# Substitutions in a minibinder against a response regulator receiver domain

The target was a response regulator receiver domain-containing protein from Pseudomonadota.

Target sequence: MIHPVYLVDDDEAVCKALALLLSTVGITATGFGDPQAFLAEVPKLSPGCLILDIRMPAISGLKLQERLTAQGIDWPTIVISGHGDIEACRRAFRNGAVDFLSKPVDEQDLIDAIQRGQEVLARTLDRRPNRRKRWRCSPR

Starting binder sequence: MSRGFRMRTTLFFREILGHDVEIRIAIIVEDEDDPRAIYFVLARIRPIGGEARRRRTVYEELPDARSLEEAERAAERYVRRILRRQ

Computed backbone of the complex, before any changes:
């Protein structure tokens, strides 16, 4: 099962291009051109894999990660940057990122990162409280 | 030749001193042949059978690690040290 994928990038053309690319491999992604609108919607969204642009005018992707963490949101996150440096990678990882990709985004790298994010999310949801009730009912 | 650096992450789980521990190790390299590979750990720790709100997240840089195997052992030692200080 593929959990939701959310794209947060103030460049709506990038959101559309990435969503189209992902649709060709059967992944439905929801784009948000405004990170503040995304933050307002998070309480209504199902847990998913998050793809963030690191540089956005209203709020940086790194700051967005910090706000999500403060709200208790620990969704697997893939950070995308127009240029990468080691410090940005370190900060993204410290904030919970599972991958860091450079623009222009390579198709296979993005798909691989999403697959890793899906695996992380599945393991996280399987280990949440109350999952023990379901595990007791999984005989082989 | 090189396209710049890349971060890769590896995820694994351990049971350490009565806790479920999710360990993420980031490997940052500029070149696969570059000895400057840098390792970082993020660990999410929760007591087995305990309340979910007791989950802790810790972050540590592993400057002396030179392989994933070394980083894994260092991460486990770090988590054990934290748990023993409770």

All structures and substitution effects were inferred by computer prediction rather than measured.

## R55A

The loop substitution R55A was predicted to impair binding relative to the starting design, which served as the baseline. R55 had formed a salt bridge with target D74, whereas alanine made no lasting contact. Losing that charge pair probably outweighed a new contact between binder R8 and target R116.

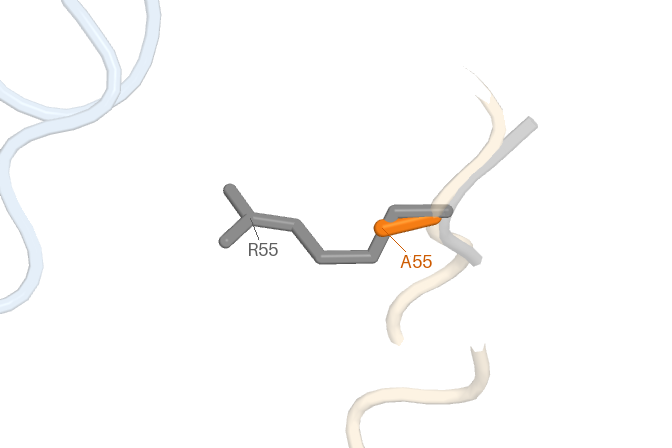
R55A, with the old binder laid onto the new pose, the old side chain gray and the new one orange; target residues, blue elsewhere, are too distant to appear. These views use one predicted model apiece and draw its polar contacts as dashes; a bond that most other predictions lack is treated as absent in the text.

## A26S

A26S, in strand 2, gave a far poorer predicted binder. Alanine had rested against target F93, and the mutant could not be placed reliably on the target. A hydroxyl may be costly to bury beside an aromatic ring without a hydrogen-bonding partner.

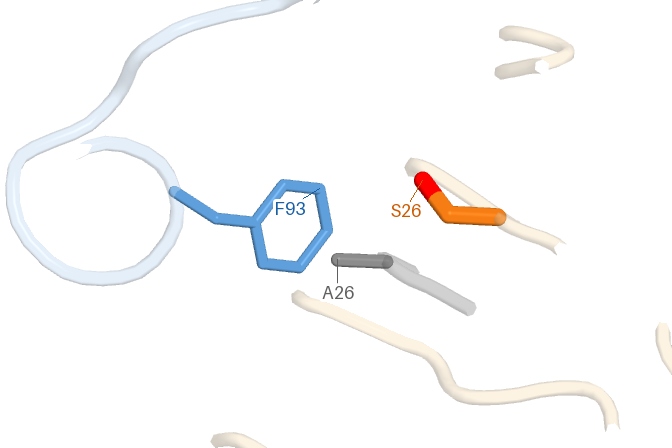
A26S beside target F93.

## A26Y

With A26Y, the binder was predicted to bind far more weakly than the baseline. Again no dependable binding arrangement emerged. Tyrosine can pair well with phenylalanine, but here its ring probably could not fit where a methyl group had met target F93.

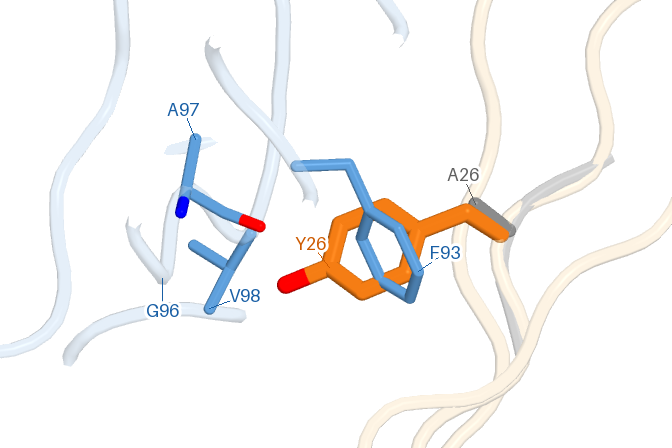
A26Y laid onto the baseline pose, with target F93, G96, A97 and V98.

## A52M

The loop substitution A52M was predicted to be tolerated. Neither side chain touched the target consistently, so the added hydrophobic surface apparently went unused. With nothing gained, the baseline was kept.

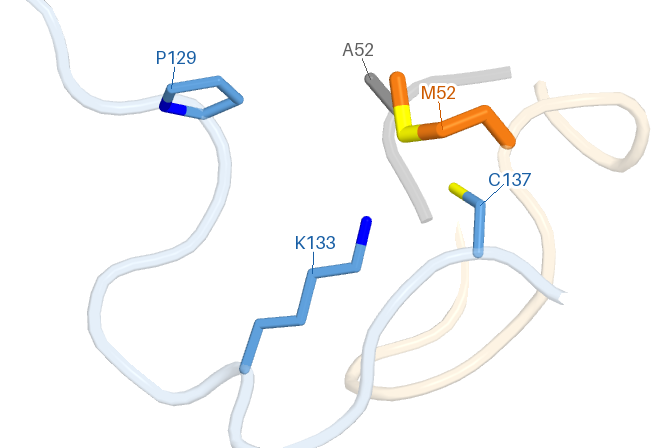
A52M with target P129, K133 and C137.

## A26G

A26G was predicted to be damaging, though less so than serine or tyrosine. It removed the methyl group facing target F93 and left the binder's placement uncertain. Glycine can also destabilize a strand. Together, the three mutants suggested that position 26 needed a small, nonpolar side chain.

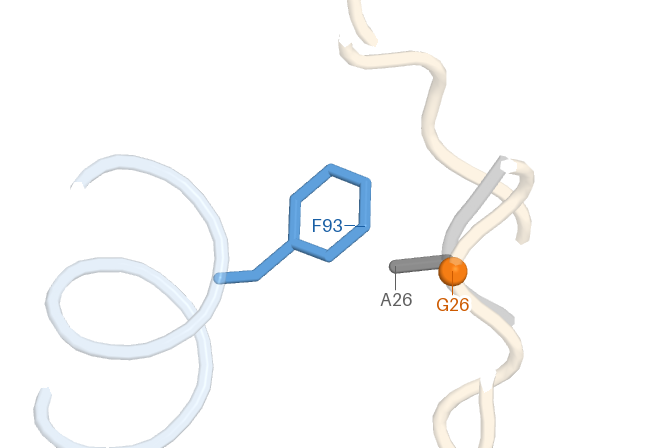
A26G beside target F93.

## E22D

Predicted binding was essentially unchanged by E22D in strand 2. Glutamate had no regular partner, while the shorter aspartate formed a salt bridge with target R127. Binder D20 already paired with that arginine, so a second carboxylate may have added little. The substitution was not retained.

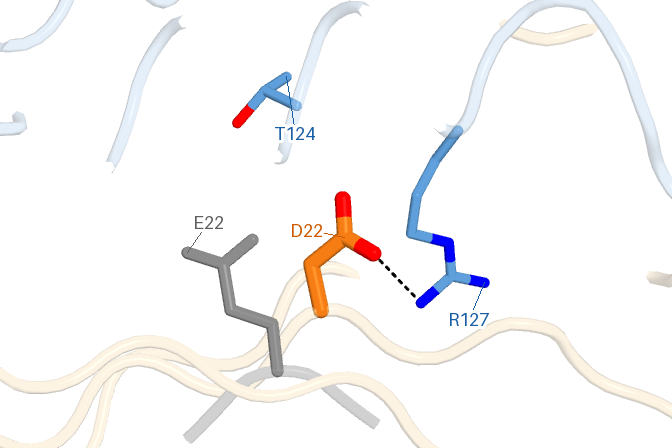
E22D with target T124 and R127.

## L11R

L11R, in strand 1, was predicted to bind about as well as the baseline and was set aside. Leucine had packed against target V120, whereas arginine lay near the like charge of target R123. This unfavorable-looking exchange may have been offset by a new backbone hydrogen bond between binder F5 and target G84, and by binder I38 meeting target I86.

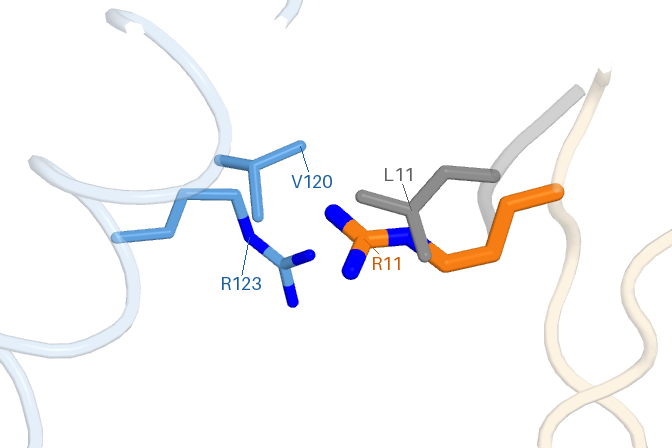
L11R with target V120 and R123.

## R6N

Also in strand 1, R6N made no appreciable difference to predicted binding, and the baseline stood. Salt bridges to target D99 and D109 gave way to hydrogen bonds with target S102, and binder T9 gained a backbone hydrogen bond with target V98. One set of polar interactions seemed to compensate for the other.

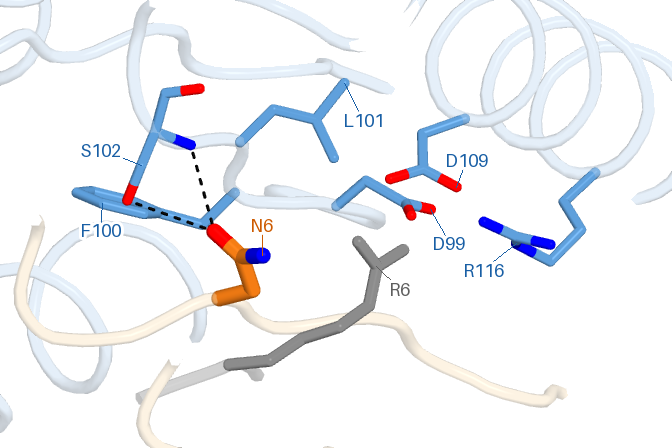
R6N with target D99, F100, L101, S102, D109 and R116.

## F13N

The strand 1 mutant F13N was a poorer predicted binder. Phenylalanine had lain against R123 and R127 on a target helix, but asparagine only grazed R127. Arginine offers a flat guanidinium group and a hydrocarbon stem, which a broad ring probably covered better than a small amide.

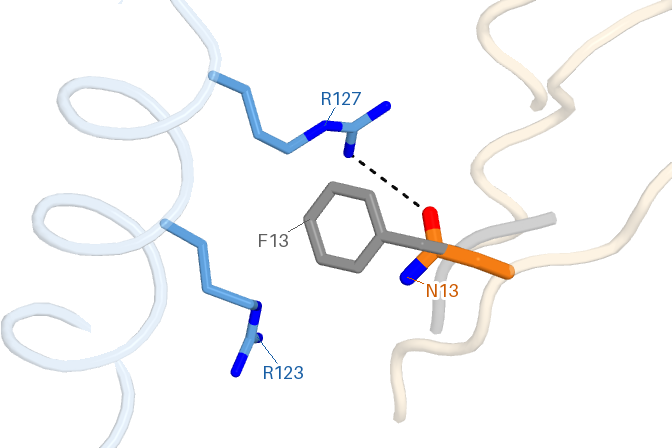
F13N with target R123 and R127.

## E61F

E61F, in strand 4, was predicted to impair binding. Glutamate had formed a salt bridge with target R90, and phenylalanine found no stable contact in its place. Binder R24 also lost its hydrogen bond to the backbone of target G96. From this position, an opposite charge appeared to engage arginine better than a ring did.

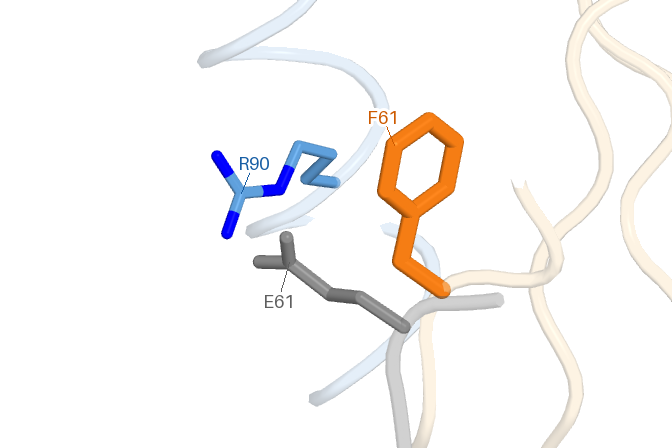
E61F beside target R90.

## T9V

The strand 1 mutant T9V was predicted to bind more tightly and became the new baseline. Valine preserved threonine's packing against target F93 and V98 but gave up its hydrogen bond to the V98 backbone. Binder I38 gained contact with target I86, while binder R6 and R24 lost their links to target D109 and G96, respectively.

Valine resembles threonine in shape, with a methyl replacing the hydroxyl. A better match to this hydrophobic patch plausibly outweighed the lost polar interactions.

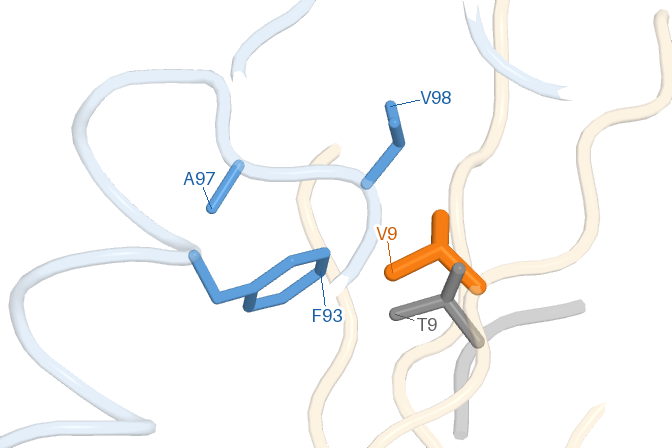
T9V with target F93, A97 and V98.

## R46T

Added to the T9V baseline, R46T in strand 3 was predicted to be neutral and was not kept. Neither arginine nor threonine held a contact with the target, consistent with a position outside the interface.

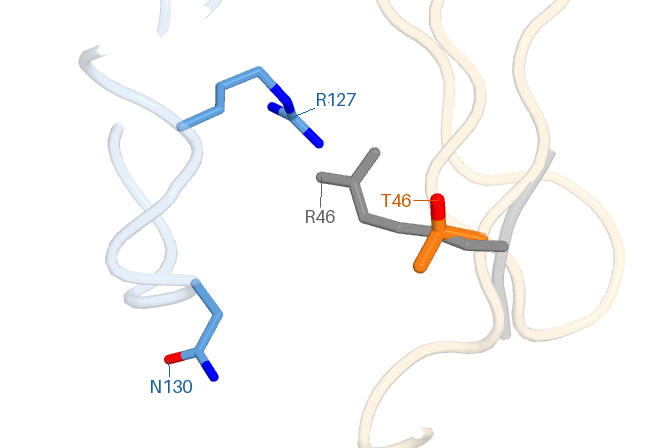
R46T with target R127 and N130.

## F5L

F5L, in the loop before strand 1, was predicted to improve binding and joined T9V in the baseline. Phenylalanine had been touching target G84 and C89. Leucine kept both contacts, reached target D85 and I86, and made a backbone hydrogen bond to target S102. Binder E30 also settled against target I86. The smaller side chain may have let the loop sit more snugly.

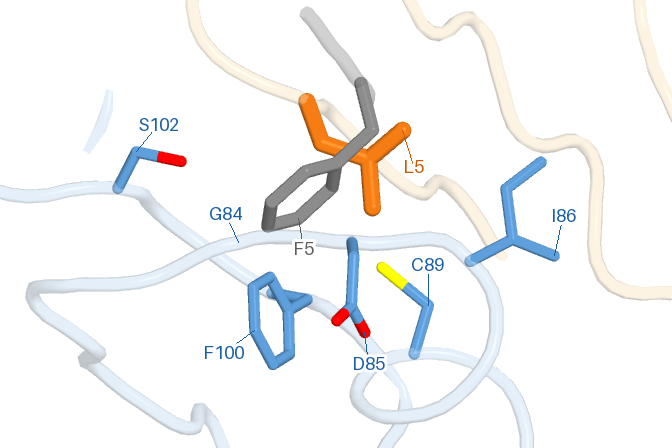
F5L with target G84, D85, I86, C89, F100 and S102.

## L5F + I28G

Combining the reversion L5F with I28G in strand 2 was predicted to be severely damaging. Phenylalanine touched only target I86 and C89, and the hydrogen bond to target S102 disappeared. Glycine lost the packing that isoleucine had supplied against target C89, possibly leaving a cavity and loosening the strand. The reversion undid a predicted gain, and I28G was not tried separately on this baseline, so the whole loss could not be assigned to either.

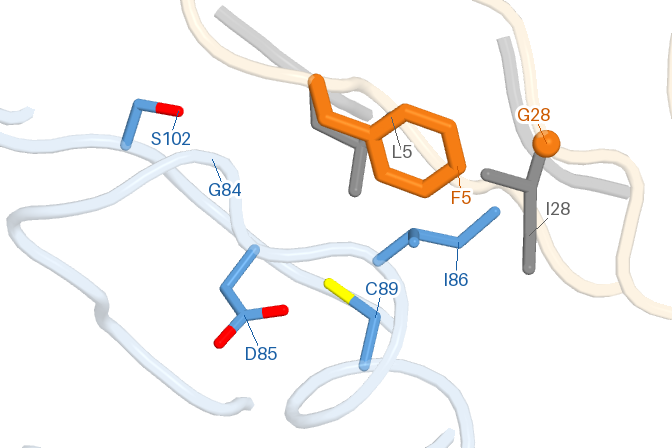
L5F + I28G with target G84, D85, I86, C89 and S102.

## L5A + V41L

L5A in the loop, together with V41L in strand 3, produced a better predicted binder. Alanine gave up leucine's contacts with target I86, C89 and S102, but stayed against D85 and formed a backbone hydrogen bond with G84. Binder M7 gained backbone pairing with target F100, and binder L11 packed against target R123. Position 41 only brushed target F93, before and after.

A smaller residue at position 5 may have eased backbone pairing, while L41 may have adjusted the binder's own packing, but their contributions were not separated. The baseline now carried A5, V9 and L41.

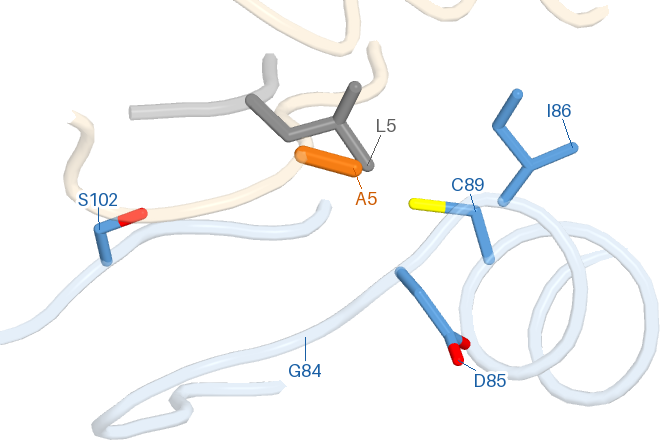
L5A with target G84, D85, I86, C89 and S102.

## R8M

R8M, in strand 1, was predicted to bind more weakly. Arginine had sat near the like charge of target R116, and methionine removed that apparent repulsion without making a contact of its own. However, the flanking binder residues M7 and V9 lost their backbone hydrogen bonds to target F100 and V98. Disturbed strand pairing probably cost more than charge relief returned.

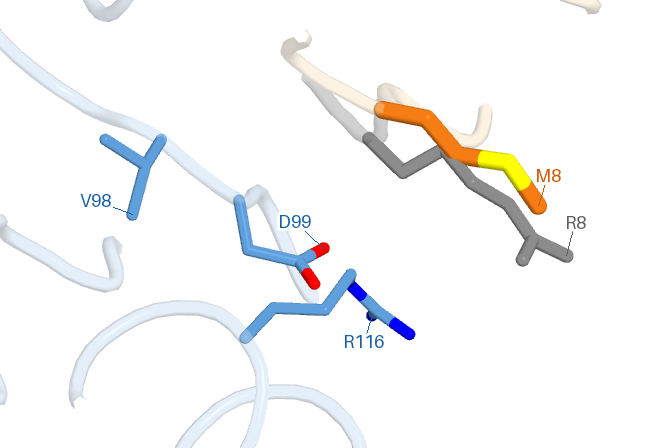
R8M with target V98, D99 and R116.

## F13L

Predicted binding weakened with F13L. Like asparagine earlier, leucine lost the packing against target R123 and scarcely reached R127. Backbone hydrogen bonds from binder M7 and L11 to the target also vanished. Since a polar and an aliphatic replacement both fell short, the ring's size and flatness seemed to matter beyond hydrophobicity alone.

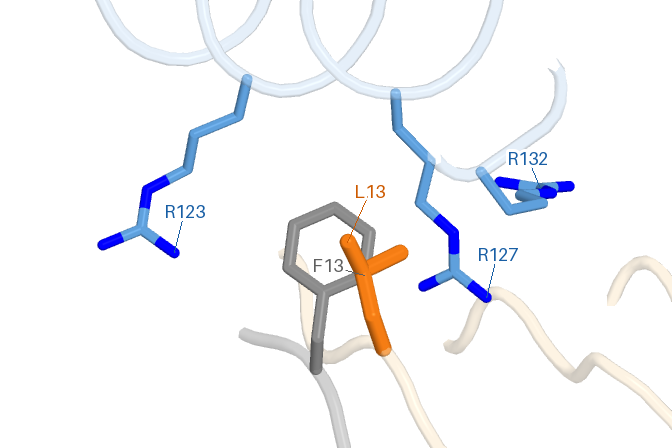
F13L with target R123, R127 and R132.

## I28V + R56L

The pairing of I28V in strand 2 with R56L in strand 4 was predicted to be tolerated, leaving the baseline unchanged. Valine still packed against target C89, and position 56 had no persistent target contact with either side chain. A shorter branched residue thus appeared adequate at position 28, although opposing effects could not be excluded.

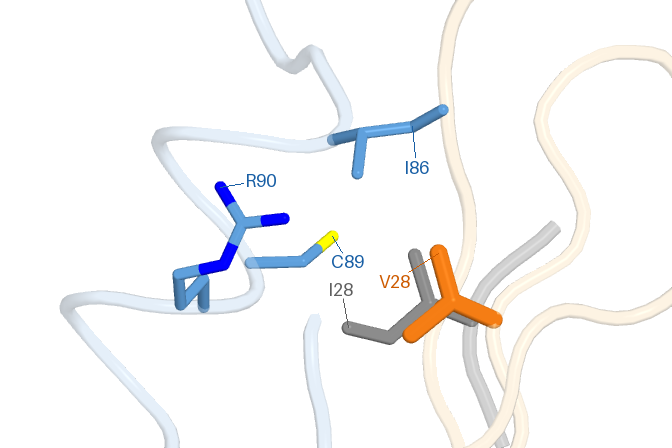
I28V with target I86, C89 and R90.

## R24K

R24K, in strand 2, gave a poorer predicted binder and was not adopted. Lysine kept both the positive charge and the contact with target F93, so the local contacts did not explain the result. Elsewhere, binder L11 lost its packing against target R123, while binder M7 gained contact with target D99.

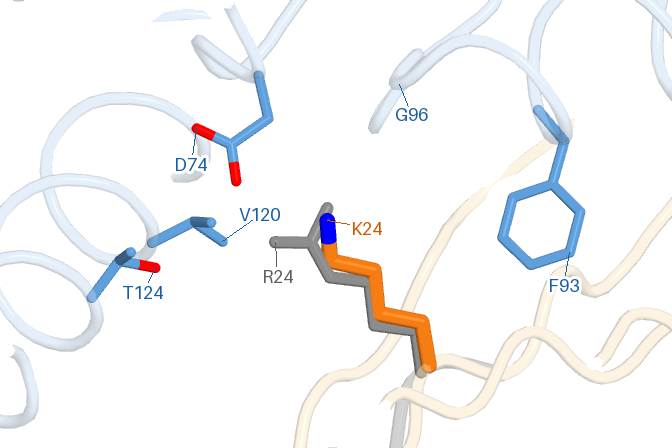
R24K with target D74, F93, G96, V120 and T124.

## F5A + T9V + V41L

The best design carried these three substitutions and was predicted to bind far more tightly than the starting binder, with a confidently modelled interface.

Final binder sequence: MSRGARMRVTLFFREILGHDVEIRIAIIVEDEDDPRAIYFLLARIRPIGGEARRRRTVYEELPDARSLEEAERAAERYVRRILRRQ

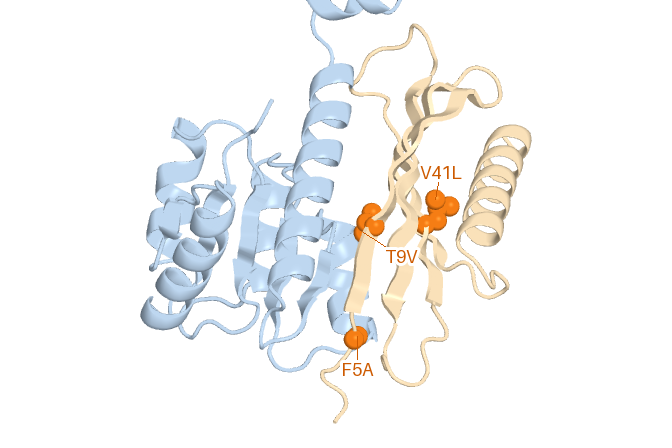
The final complex, with the target pale blue, the binder pale orange and side chains that differ from the start as orange spheres.

## What this target wants from a binder

The predictions favored a largely hydrophobic sheet surrounding target F93, supplied by binder M7, V9, R24, A26, F40, L42 and Y59. Position 26 preferred alanine over polar, bulky or absent side chains, position 9 valine over threonine, and position 24 arginine over lysine. Nearby, a branched hydrophobic residue at binder position 28 suited target C89.

They also favored backbone pairing of binder positions 5, 7 and 9 with target G84, F100 and V98. Position 5 did better with residues smaller than phenylalanine, and best with alanine accompanied by L41. Binder R8 was preferable to methionine despite its positively charged neighbor.

At the edges, the predictions favored an aromatic ring at binder position 13 against target R123 and R127. They argued against removing binder R55 or E61, which initially paired with target D74 and R90, although neither salt bridge persisted in the final model, where binder R44 met D74. Adding a second acid near target R127, or changing the noncontacting binder positions 46 and 52, offered no predicted benefit.